Substitutions in a nanobody designed against a GSKIP domain-containing protein

The target is the GSKIP domain-containing protein of Sparassis crispa.

Target sequence: MASDPPDGEFLPFVYSELTNALREQEAFGIKNAAITHFSSFEAVAHVVLLEGRTVVVSLTSRGYTLGVEPERDDPDAAEPFGTTFESIEALLQCVSPMYLAARQAALSSKLGLLS

Starting nanobody, numbered sequentially along the chain: QVQLAESGGGLVQPGGSLRLSCSASGGTSGLRLMGWYRQAPGKQRELVASITLGGPALTNYADSVKGRFTISRDNVEKRVYLEMNNLKPEDTAVYYCNAVDDDYQYWGQGTQVTVSS

Folding the sequences together gives this model.
Amino acid sequence: MASDPPDGEFLPFVYSELTNALREQEAFGIKNAAITHFSSFEAVAHVVLLEGRTVVVSLTSRGYTLGVEPERDDPDAAEPFGTTFESIEALLQCVSPMYLAARQAALSSKLGLLS
Amino acid sequence: QVQLAESGGGLVQPGGSLRLSCSASGGTSGLRLMGWYRQAPGKQRELVASITLGGPALTNYADSVKGRFTISRDNVEKRVYLEMNNLKPEDTAVYYCNAVDDDYQYWGQGTQVTVSS
């Protein structure tokens, strides 16, 4: 009889890792993100970039992958769909110029370079 | 501790409709995502639909139910609904409510949906 897990069960690693990675970016590098689904092997989030557009990001044991953007119709803005990145930072640096600027500004502030 | 209560399952003919409901109670303020999974005999539990609870509602559907099923939420009451239309025999399964916070996921006891002529 599967009455319920008494107090819940731990989430799959991919969910926890993606959640933590995106939460760290909300401090300076993205507007927001939300995981929309997951399995034991993959977690998928919608990420709103500082630019205002949404990208789909998935995490598997192979790394972070940029998903297809259903509303993108600019073929000259070549994005590496299907490319696997080692980190969320690498993915965001590839697709978000404002991410690079925000990261540089945050680093400069911590080092006192803007005094 | 989060408790989930499902309702709305039953027996229906092919082409029929059902509406599932799930309410969450207990420590629900941290919930991020709710949804429905189903499990047919001898198969693995699979995602049917999910909906985010924070911010704008974002949904996801299994390919097999797109256009037939609609998930919705009452974020204040921490309740989700699954409207199931044009039901097919292959939709027969136990449907489980699922809720997710930062650290854990929680499952309901399940409600049987049977689609048979």
């Amino acid at each position: 009889m599967a009455s319920d897990p008494p107090d819940g069960e731990f989430l799959p690693f991919v969910y926890s890792e993606l959640t933590n990675a995106l939460r760290e970016q909300e401090a300076f590098g993205i507007k927001n993100a939300a995981i929309t689904h997951f399995s034991s092997f993959e977690a998928v989030a919608h990420v709103v970039l500082l630019e205002g557009r949404t990208v789909v990001v998935s995490l598997t044991s192979r790394g972070y992958t940029l998903g297809v953007e259903p509303e993108r119709d600019d073929p000259d803005a070549a994005e590496p769909f299907g490319t696997t990145f080692e980190s969320i930072e690498a993915l965001l640096q590839c697709v978000s110029p404002m991410y690079l600027a925000a990261r540089q500004a945050a680093l400069s502030s911590k080092l006192g370079l803007l005094s | 501790q989060v408790q989930l209560a499902e309702s709305g399952g039953g027996l229906v003919q092919p082409g029929g409709s059902l509406r599932l409901s799930c309410s969450a109670s207990g420590g629900t303020s941290g919930l991020r995502l709710m949804g429905w999974y189903r499990q047919a005999p001898g198969k693995q539990r699979e995602l049917v639909a999910s909906i985010t609870l924070g911010g704008p509602a974002l949904t996801n559907y299994a390919d097999s139910v797109k256009g037939r099923f609609t998930i919705s939420r009452d974020n204040v009451e921490k309740r989700v609904y699954l409207e199931m239309n044009n039901l097919k025999p292959e939709d027969t399964a136990v449907y489980y409510c699922n809720a997710v916070d930062d650290d854990y996921q929680y499952w309901g006891q399940g409600t049987q949906v049977t689609v048979s002529s």

All structures and substitution effects are computational predictions, not experimental measurements.

The mutant Leu33Phe/Asp101Ser/Tyr106Trp is much less likely to bind, by the model, than the starting design, which remains the template. In the template, CDR1 Leu33 rests against target Thr36 and Phe38, while in CDR3, Asp101 grazes target Leu11 and Tyr15, and Tyr106 lies against target Asp7 and Gly8. A ring at position 33 may fit poorly, but the mutant has no reliable pose in which to check this.

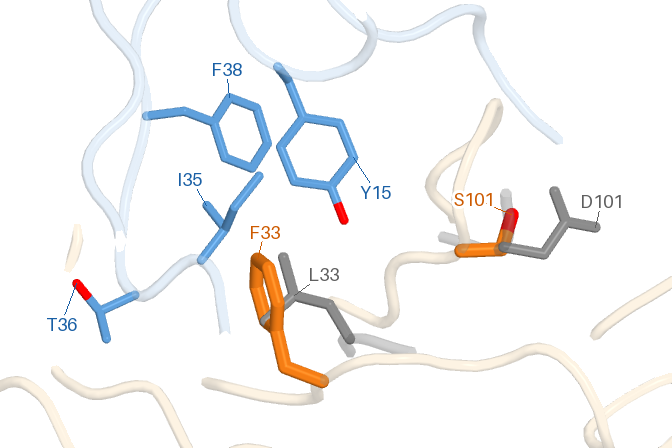
Leu33Phe and Asp101Ser with target Tyr15, Ile35, Thr36 and Phe38; in close-ups, old side chains are gray, new ones orange and target residues blue. In every panel, a dashed line is a polar contact in that particular model; some don't hold up in repeat predictions, and the text doesn't count them.

Asp103Ser/Tyr106Ser lowers the modelled likelihood of binding and is not kept. CDR3 position 103 is marginal to the interface with either side chain. Ser106, however, loses the tyrosine's contact with target Asp7 and Gly8, and binder Gln1 also leaves that aspartate. Reduced coverage of this target loop is a plausible cause, despite a new contact between binder Trp107 and target Pro6.

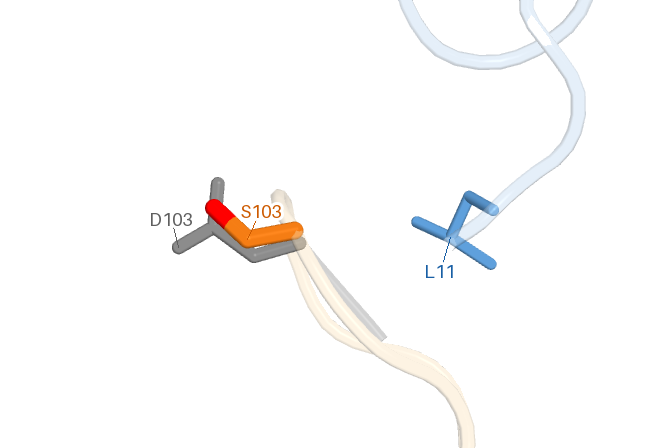
Asp103Ser with target Leu11.

With Arg32Gln/Val100Ile/Gln105His, predicted binding becomes far less likely, and the template stands. Replacing CDR1 Arg32 removes a like charge near target Arg23, but the other substitutions alter central CDR3 residues. Val100 sits against target Leu11, Tyr15 and Phe38, and Gln105 hydrogen-bonds to target Glu9 through both backbone and side chain. No dependable complex emerges, so the responsible change is unknown.

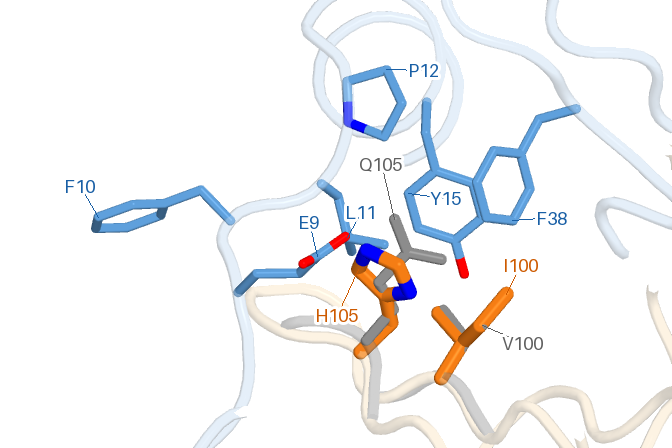
Gln105His and Val100Ile, laid onto the template pose, with target Glu9, Leu11, Tyr15 and Phe38.

The model rates Leu58Asn/Tyr104Arg/Gln105Leu much less likely to bind, and it is set aside. In the template, CDR2 Leu58 contacts target Thr36 and His46, and CDR3 Tyr104 lies along target Gly8, Glu9 and Phe10. The mutant makes both positions more polar, while Leu105 cannot form a side-chain hydrogen bond to target Glu9. Its placement is too uncertain to separate these effects.

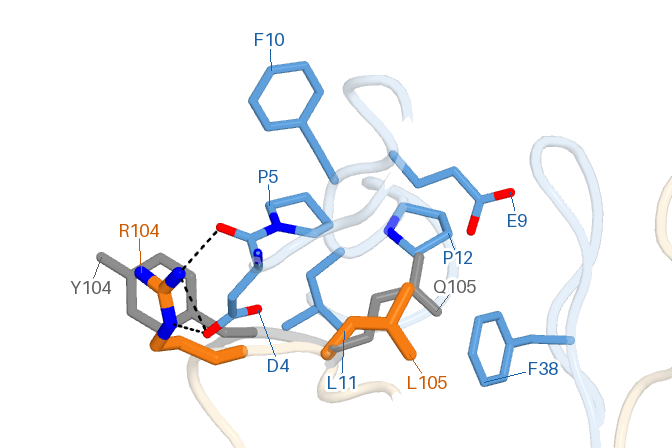
Gln105Leu and Tyr104Arg with target Glu9, Phe10, Leu11 and Phe38.

For Thr52Phe/Leu58Phe/Tyr104Lys, the computed likelihood of binding falls sharply, leaving the template unchanged. CDR2 Thr52 originally skims the target strand from Ala34 to Thr36. Rings at both 52 and 58 could crowd this surface, and lysine may be a poor substitute for Tyr104 beside target Phe10. Without a credible pose, both explanations are tentative.

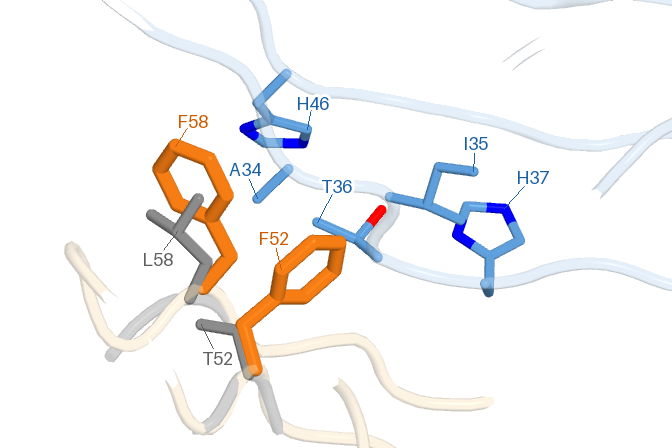
Leu58Phe and Thr52Phe, laid onto the template pose, with target Ala34, Ile35, Thr36 and His46.

Asp101Tyr/Tyr104Gln is far less likely to bind in the model and is dropped. It adds bulk where Asp101 lightly meets target Leu11 and Tyr15, and it replaces the ring along target Gly8 to Phe10 with a polar amide. The model cannot place the mutant with confidence, so neither substitution can be singled out.

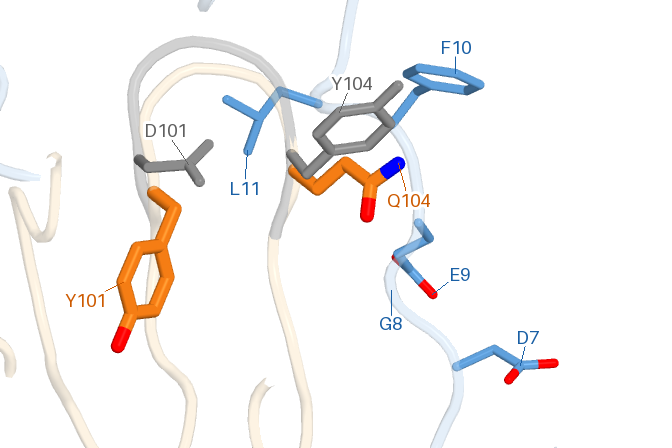
Tyr104Gln and Asp101Tyr with target Gly8, Glu9, Phe10 and Leu11.

Val100Ala/Asp102Ser/Tyr106Thr makes binding less likely by the model and is not adopted. Ala100 retains target Phe38 but loses Leu11 and Tyr15. Ser102 gives up the aspartate's salt bridge to target Arg23, and Thr106 only brushes target Gly8. New hydrogen bonds from binder Tyr37 to the target Phe38 backbone, and from the binder Asp101 backbone to target Tyr15, apparently do not compensate.

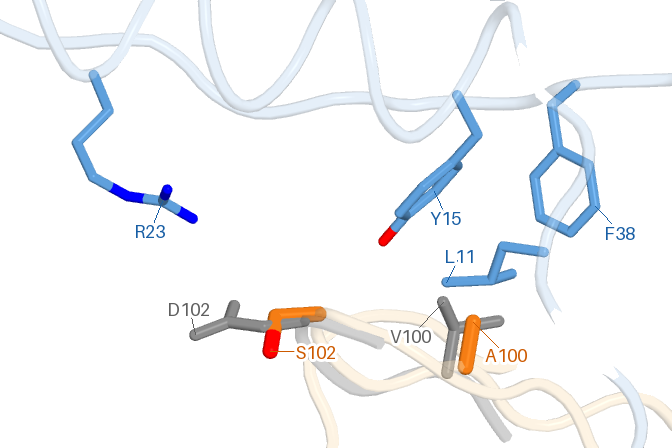
Val100Ala and Asp102Ser with target Leu11, Tyr15, Arg23 and Phe38.

The mutant Asp101Glu/Tyr104His/Tyr106Phe has a much lower predicted chance of binding, so the template is retained. The substitutions are fairly conservative, preserving the charge at 101 and the rings that face the target loop from Asp7 to Phe10. Even so, no reliable complex is obtained, and the template's contacts do not explain so large a loss.

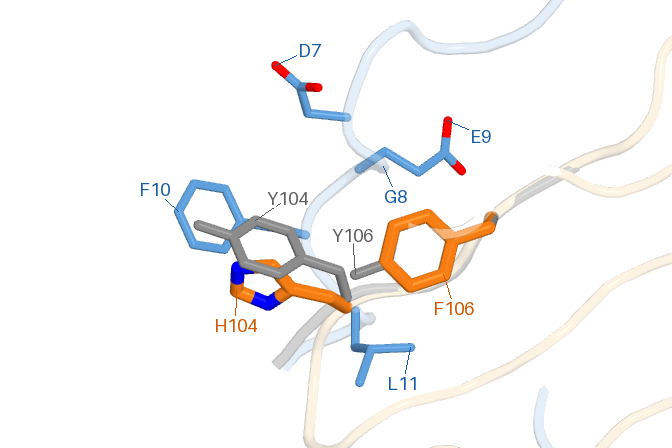
Tyr104His and Tyr106Phe, laid onto the template pose, with target Asp7, Gly8, Glu9 and Phe10.

Leu58Asn/Asp102Tyr/Tyr104Val is less likely to bind, according to the model, and is not carried forward. Asn58 makes only faint contact with the target strands. Tyr102 hydrogen-bonds to target Arg23 and lies against it, but the charge pairing is gone, as is the side-chain bond from binder Gln105 to target Glu9. Val104 still contacts target Gly8, Glu9 and Phe10, so an aromatic ring is not required to reach them.

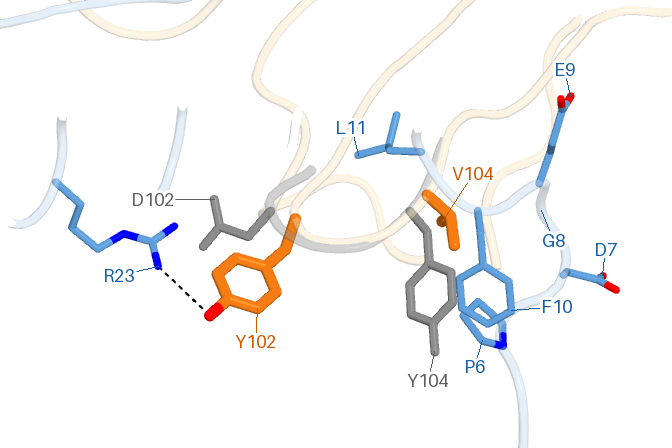
Tyr104Val and Asp102Tyr with target Gly8, Glu9, Phe10 and Arg23.

Predicted binding is much less likely for Val100Gln/Asp103Met, which is discarded. Position 103 has little contact to lose, whereas Val100 occupies the largely hydrophobic patch of target Leu11, Tyr15 and Phe38. Glutamine may be too long for this space, although the lack of a trustworthy pose leaves that unconfirmed.

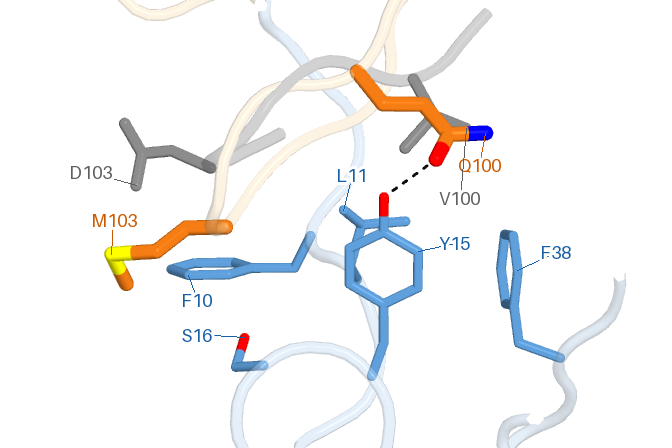
Val100Gln and Asp103Met with target Phe10, Leu11, Tyr15 and Phe38.

Arg32Leu/Leu58Pro/Tyr104Arg greatly reduces the modelled chance of binding, and the template stays. Leu32 removes the like charge near target Arg23, but proline replaces the leucine against target Thr36 and His46 and could distort CDR2. The pose is unresolved, as it is for the earlier mutants with a positive charge at 104, though none of them tests that charge alone.

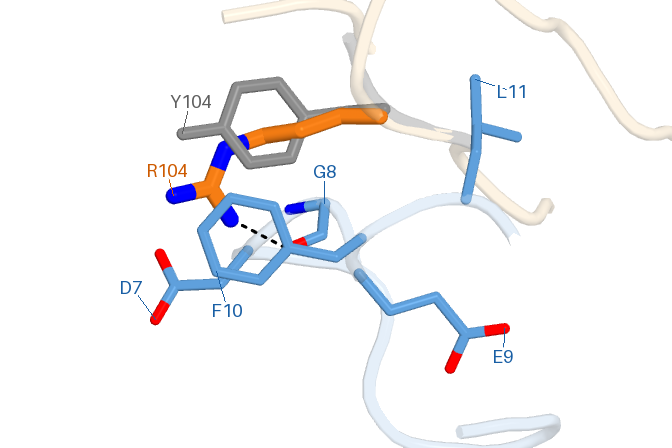
Tyr104Arg with target Gly8, Glu9, Phe10 and Leu11.

By the model, Leu33Ile/Leu58Trp/Gln105Glu is far less likely to bind, and it is not kept. Glu105 would put a negative charge where glutamine hydrogen-bonds to target Glu9, making repulsion a reasonable suspect. The other substitutions change the branching against target Thr36 and Phe38 and add bulk near His46. No convincing pose is available to distinguish them.

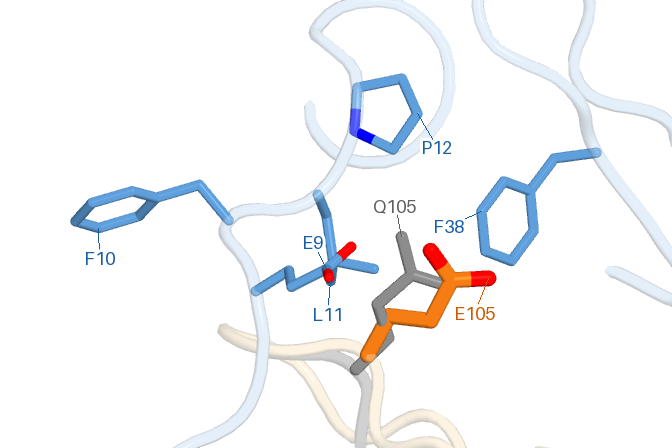
Gln105Glu with target Glu9, Leu11 and Phe38.

Leu58Trp/Asp103Arg/Gln105Met is more likely to bind, by the model, and becomes the template. Trp58 trades target Thr36 for Ala34 and Val48 while keeping His46, a surface that plausibly suits a broad, flat ring. Arg103 makes little contact, but removes a negative charge near target Glu9. Met105 keeps the backbone bond to that glutamate and the contacts with target Leu11 and Phe38.

The gain comes despite the loss of hydrogen bonds from the side chain at 105 and from binder Trp107 to target Glu9, and of contacts with target Asp7. Since the preceding mutant also carries Trp58, tryptophan alone is unlikely to account for that mutant's loss.

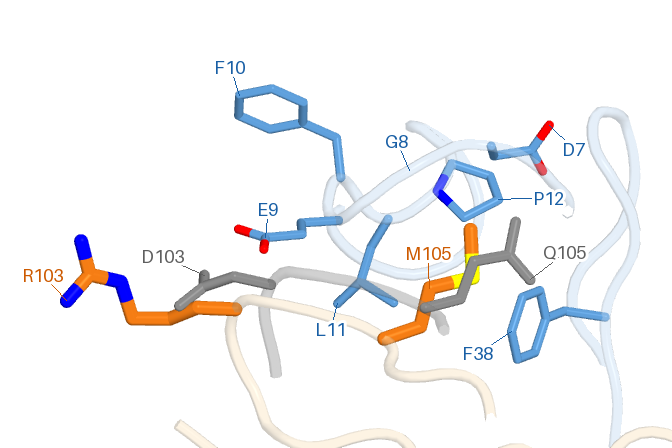
Gln105Met and Asp103Arg with target Glu9, Phe10, Leu11 and Phe38.

Against this template, Leu33Tyr/Trp58Tyr/Tyr104Phe is predicted to be much less likely to bind and is set aside. It shrinks the ring over target Ala34, His46 and Val48, and removes the hydroxyl from Tyr104, which now rests mainly on target Glu9. Like the other mutants that replace Leu33, it yields no dependable complex. This suggests a closely fitted leucine site, without proving one.

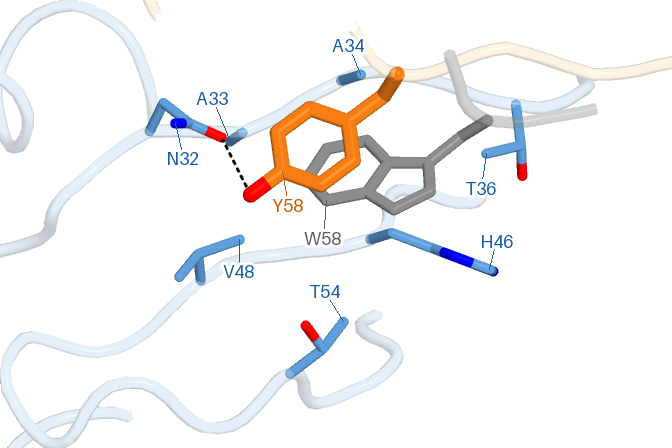
Trp58Tyr with target Ala33, Ala34, His46 and Val48.

Thr52Val/Tyr104Leu raises the modelled likelihood of binding and is adopted as the template. Val52 keeps the threonine's contacts with target Ala34 and Thr36, presenting a methyl group in place of a hydroxyl. Leu104 spans target Gly8, Glu9 and Phe10, and binder Trp107 regains its hydrogen bond to that glutamate. A compact aliphatic side chain may let CDR3 settle better along the loop, but Val52 could share the credit.

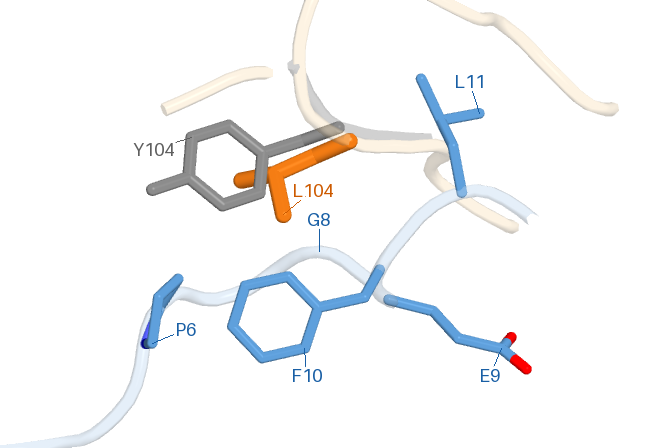
Tyr104Leu with target Gly8, Glu9, Phe10 and Leu11.

The model finds Arg32Gln/Val100Ala less likely to bind, so the template is unchanged. Gln32 removes the like charge near target Arg23 and hydrogen-bonds to target Tyr15. Ala100, however, loses target Leu11 and Phe38, and binder Trp107 releases target Glu9. Binder Tyr37 and Arg103 gain hydrogen bonds to the target backbone, and Met105 reaches target Pro12. As in the earlier Ala100 mutant, such gains seem not to offset an underfilled patch.

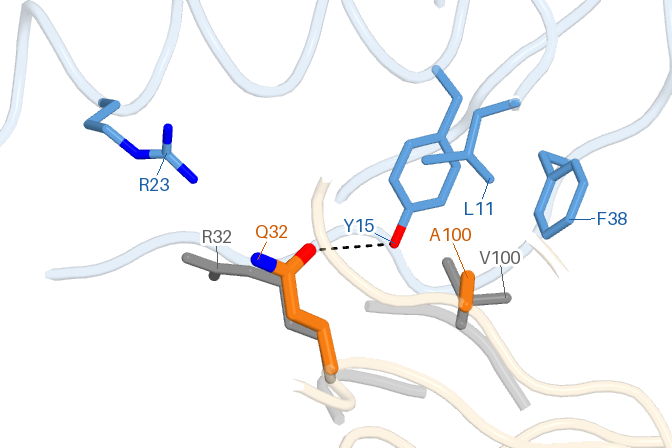
Val100Ala and Arg32Gln with target Leu11, Tyr15, Arg23 and Phe38.

With Leu53Val/Val100Asn/Met105Gln, binding is more likely by the model, and this mutant becomes the template. CDR2 position 53 has no stable target contact before or after. Asn100, close to valine in size, preserves the contacts with target Leu11, Tyr15 and Phe38 and adds a hydrogen bond to the tyrosine. Gln105 restores the side-chain bond to target Glu9. Binder Pro56 also meets target Asn32, and Arg103 pairs backbone to backbone with target Leu11. The added hydrogen bonding probably helps, although no substitution is isolated.

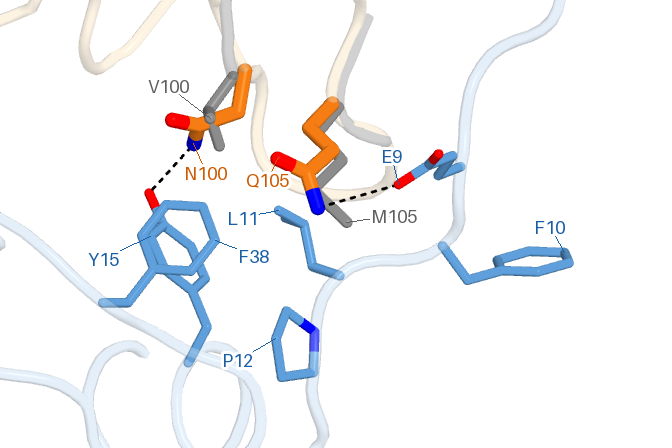
Met105Gln and Val100Asn with target Glu9, Leu11, Tyr15 and Phe38.

Trp58Phe/Asn100Val/Leu104Tyr has a lower computed likelihood of binding and is not kept. Phe58 retains target His46 and Val48 but no longer reaches Ala33 and Ala34, and binder Val52 loses target Thr36. Val100 cannot hydrogen-bond to target Tyr15. Tyr104 extends to target Pro6 and binder Tyr106 regains target Asp7, but these peripheral contacts appear to be worth less than those lost.

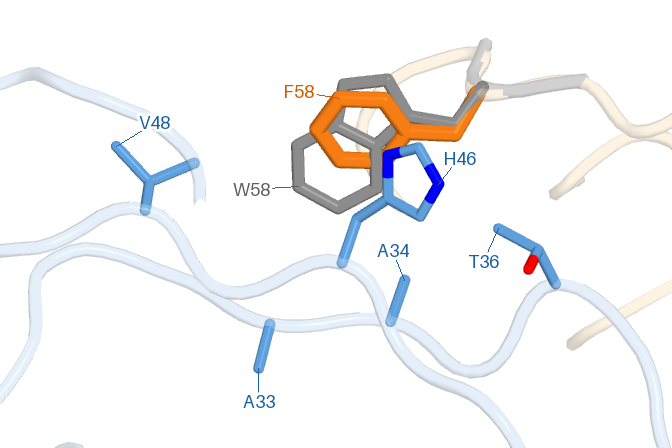
Trp58Phe with target Ala33, Ala34, His46 and Val48.

The best design overall carries Thr52Val/Leu53Val/Leu58Trp/Val100Asn/Asp103Arg/Tyr104Leu, with Gln105 restored. It has a confidently predicted interface and is much more likely to bind, by the model, than the starting nanobody.

Final sequence: QVQLAESGGGLVQPGGSLRLSCSASGGTSGLRLMGWYRQAPGKQRELVASIVVGGPAWTNYADSVKGRFTISRDNVEKRVYLEMNNLKPEDTAVYYCNANDDRLQYWGQGTQVTVSS

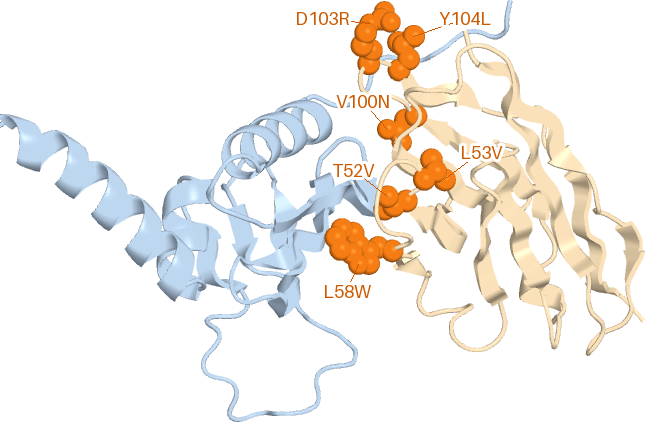
The final complex, with the target pale blue, the binder pale orange and side chains that differ from the start as orange spheres.

The predictions favor a binder that holds both the target's N-terminal loop and its neighboring strands. Along the loop, they favor leucine at binder position 104 against target Gly8 to Phe10, with Gln105 and Trp107 hydrogen-bonding to target Glu9; methionine is also tolerated at 105. Position 100 appears to need a compact side chain that fills the patch of target Leu11, Tyr15 and Phe38, preferably asparagine, which also bonds to the tyrosine. Asp102 supplies the countercharge to target Arg23.

On the strands, the predictions favor Leu33 against target Thr36 and Phe38, a small side chain such as Val52 near target Ala34, and the broad ring of Trp58 across target Ala33, Ala34, His46 and Val48. Binder Ser50 and Asn60, which are never varied, hydrogen-bond to the target Thr36 backbone and His37, respectively.

Changes to avoid, by these predictions, are replacing Leu33, Asp101 or Asp102, shrinking Tyr106, placing alanine or a longer side chain at 100, putting a positive or small polar-ring or amide side chain at 104, and setting an acid at 105 opposite target Glu9. Because every mutant combines substitutions, these preferences remain inferences.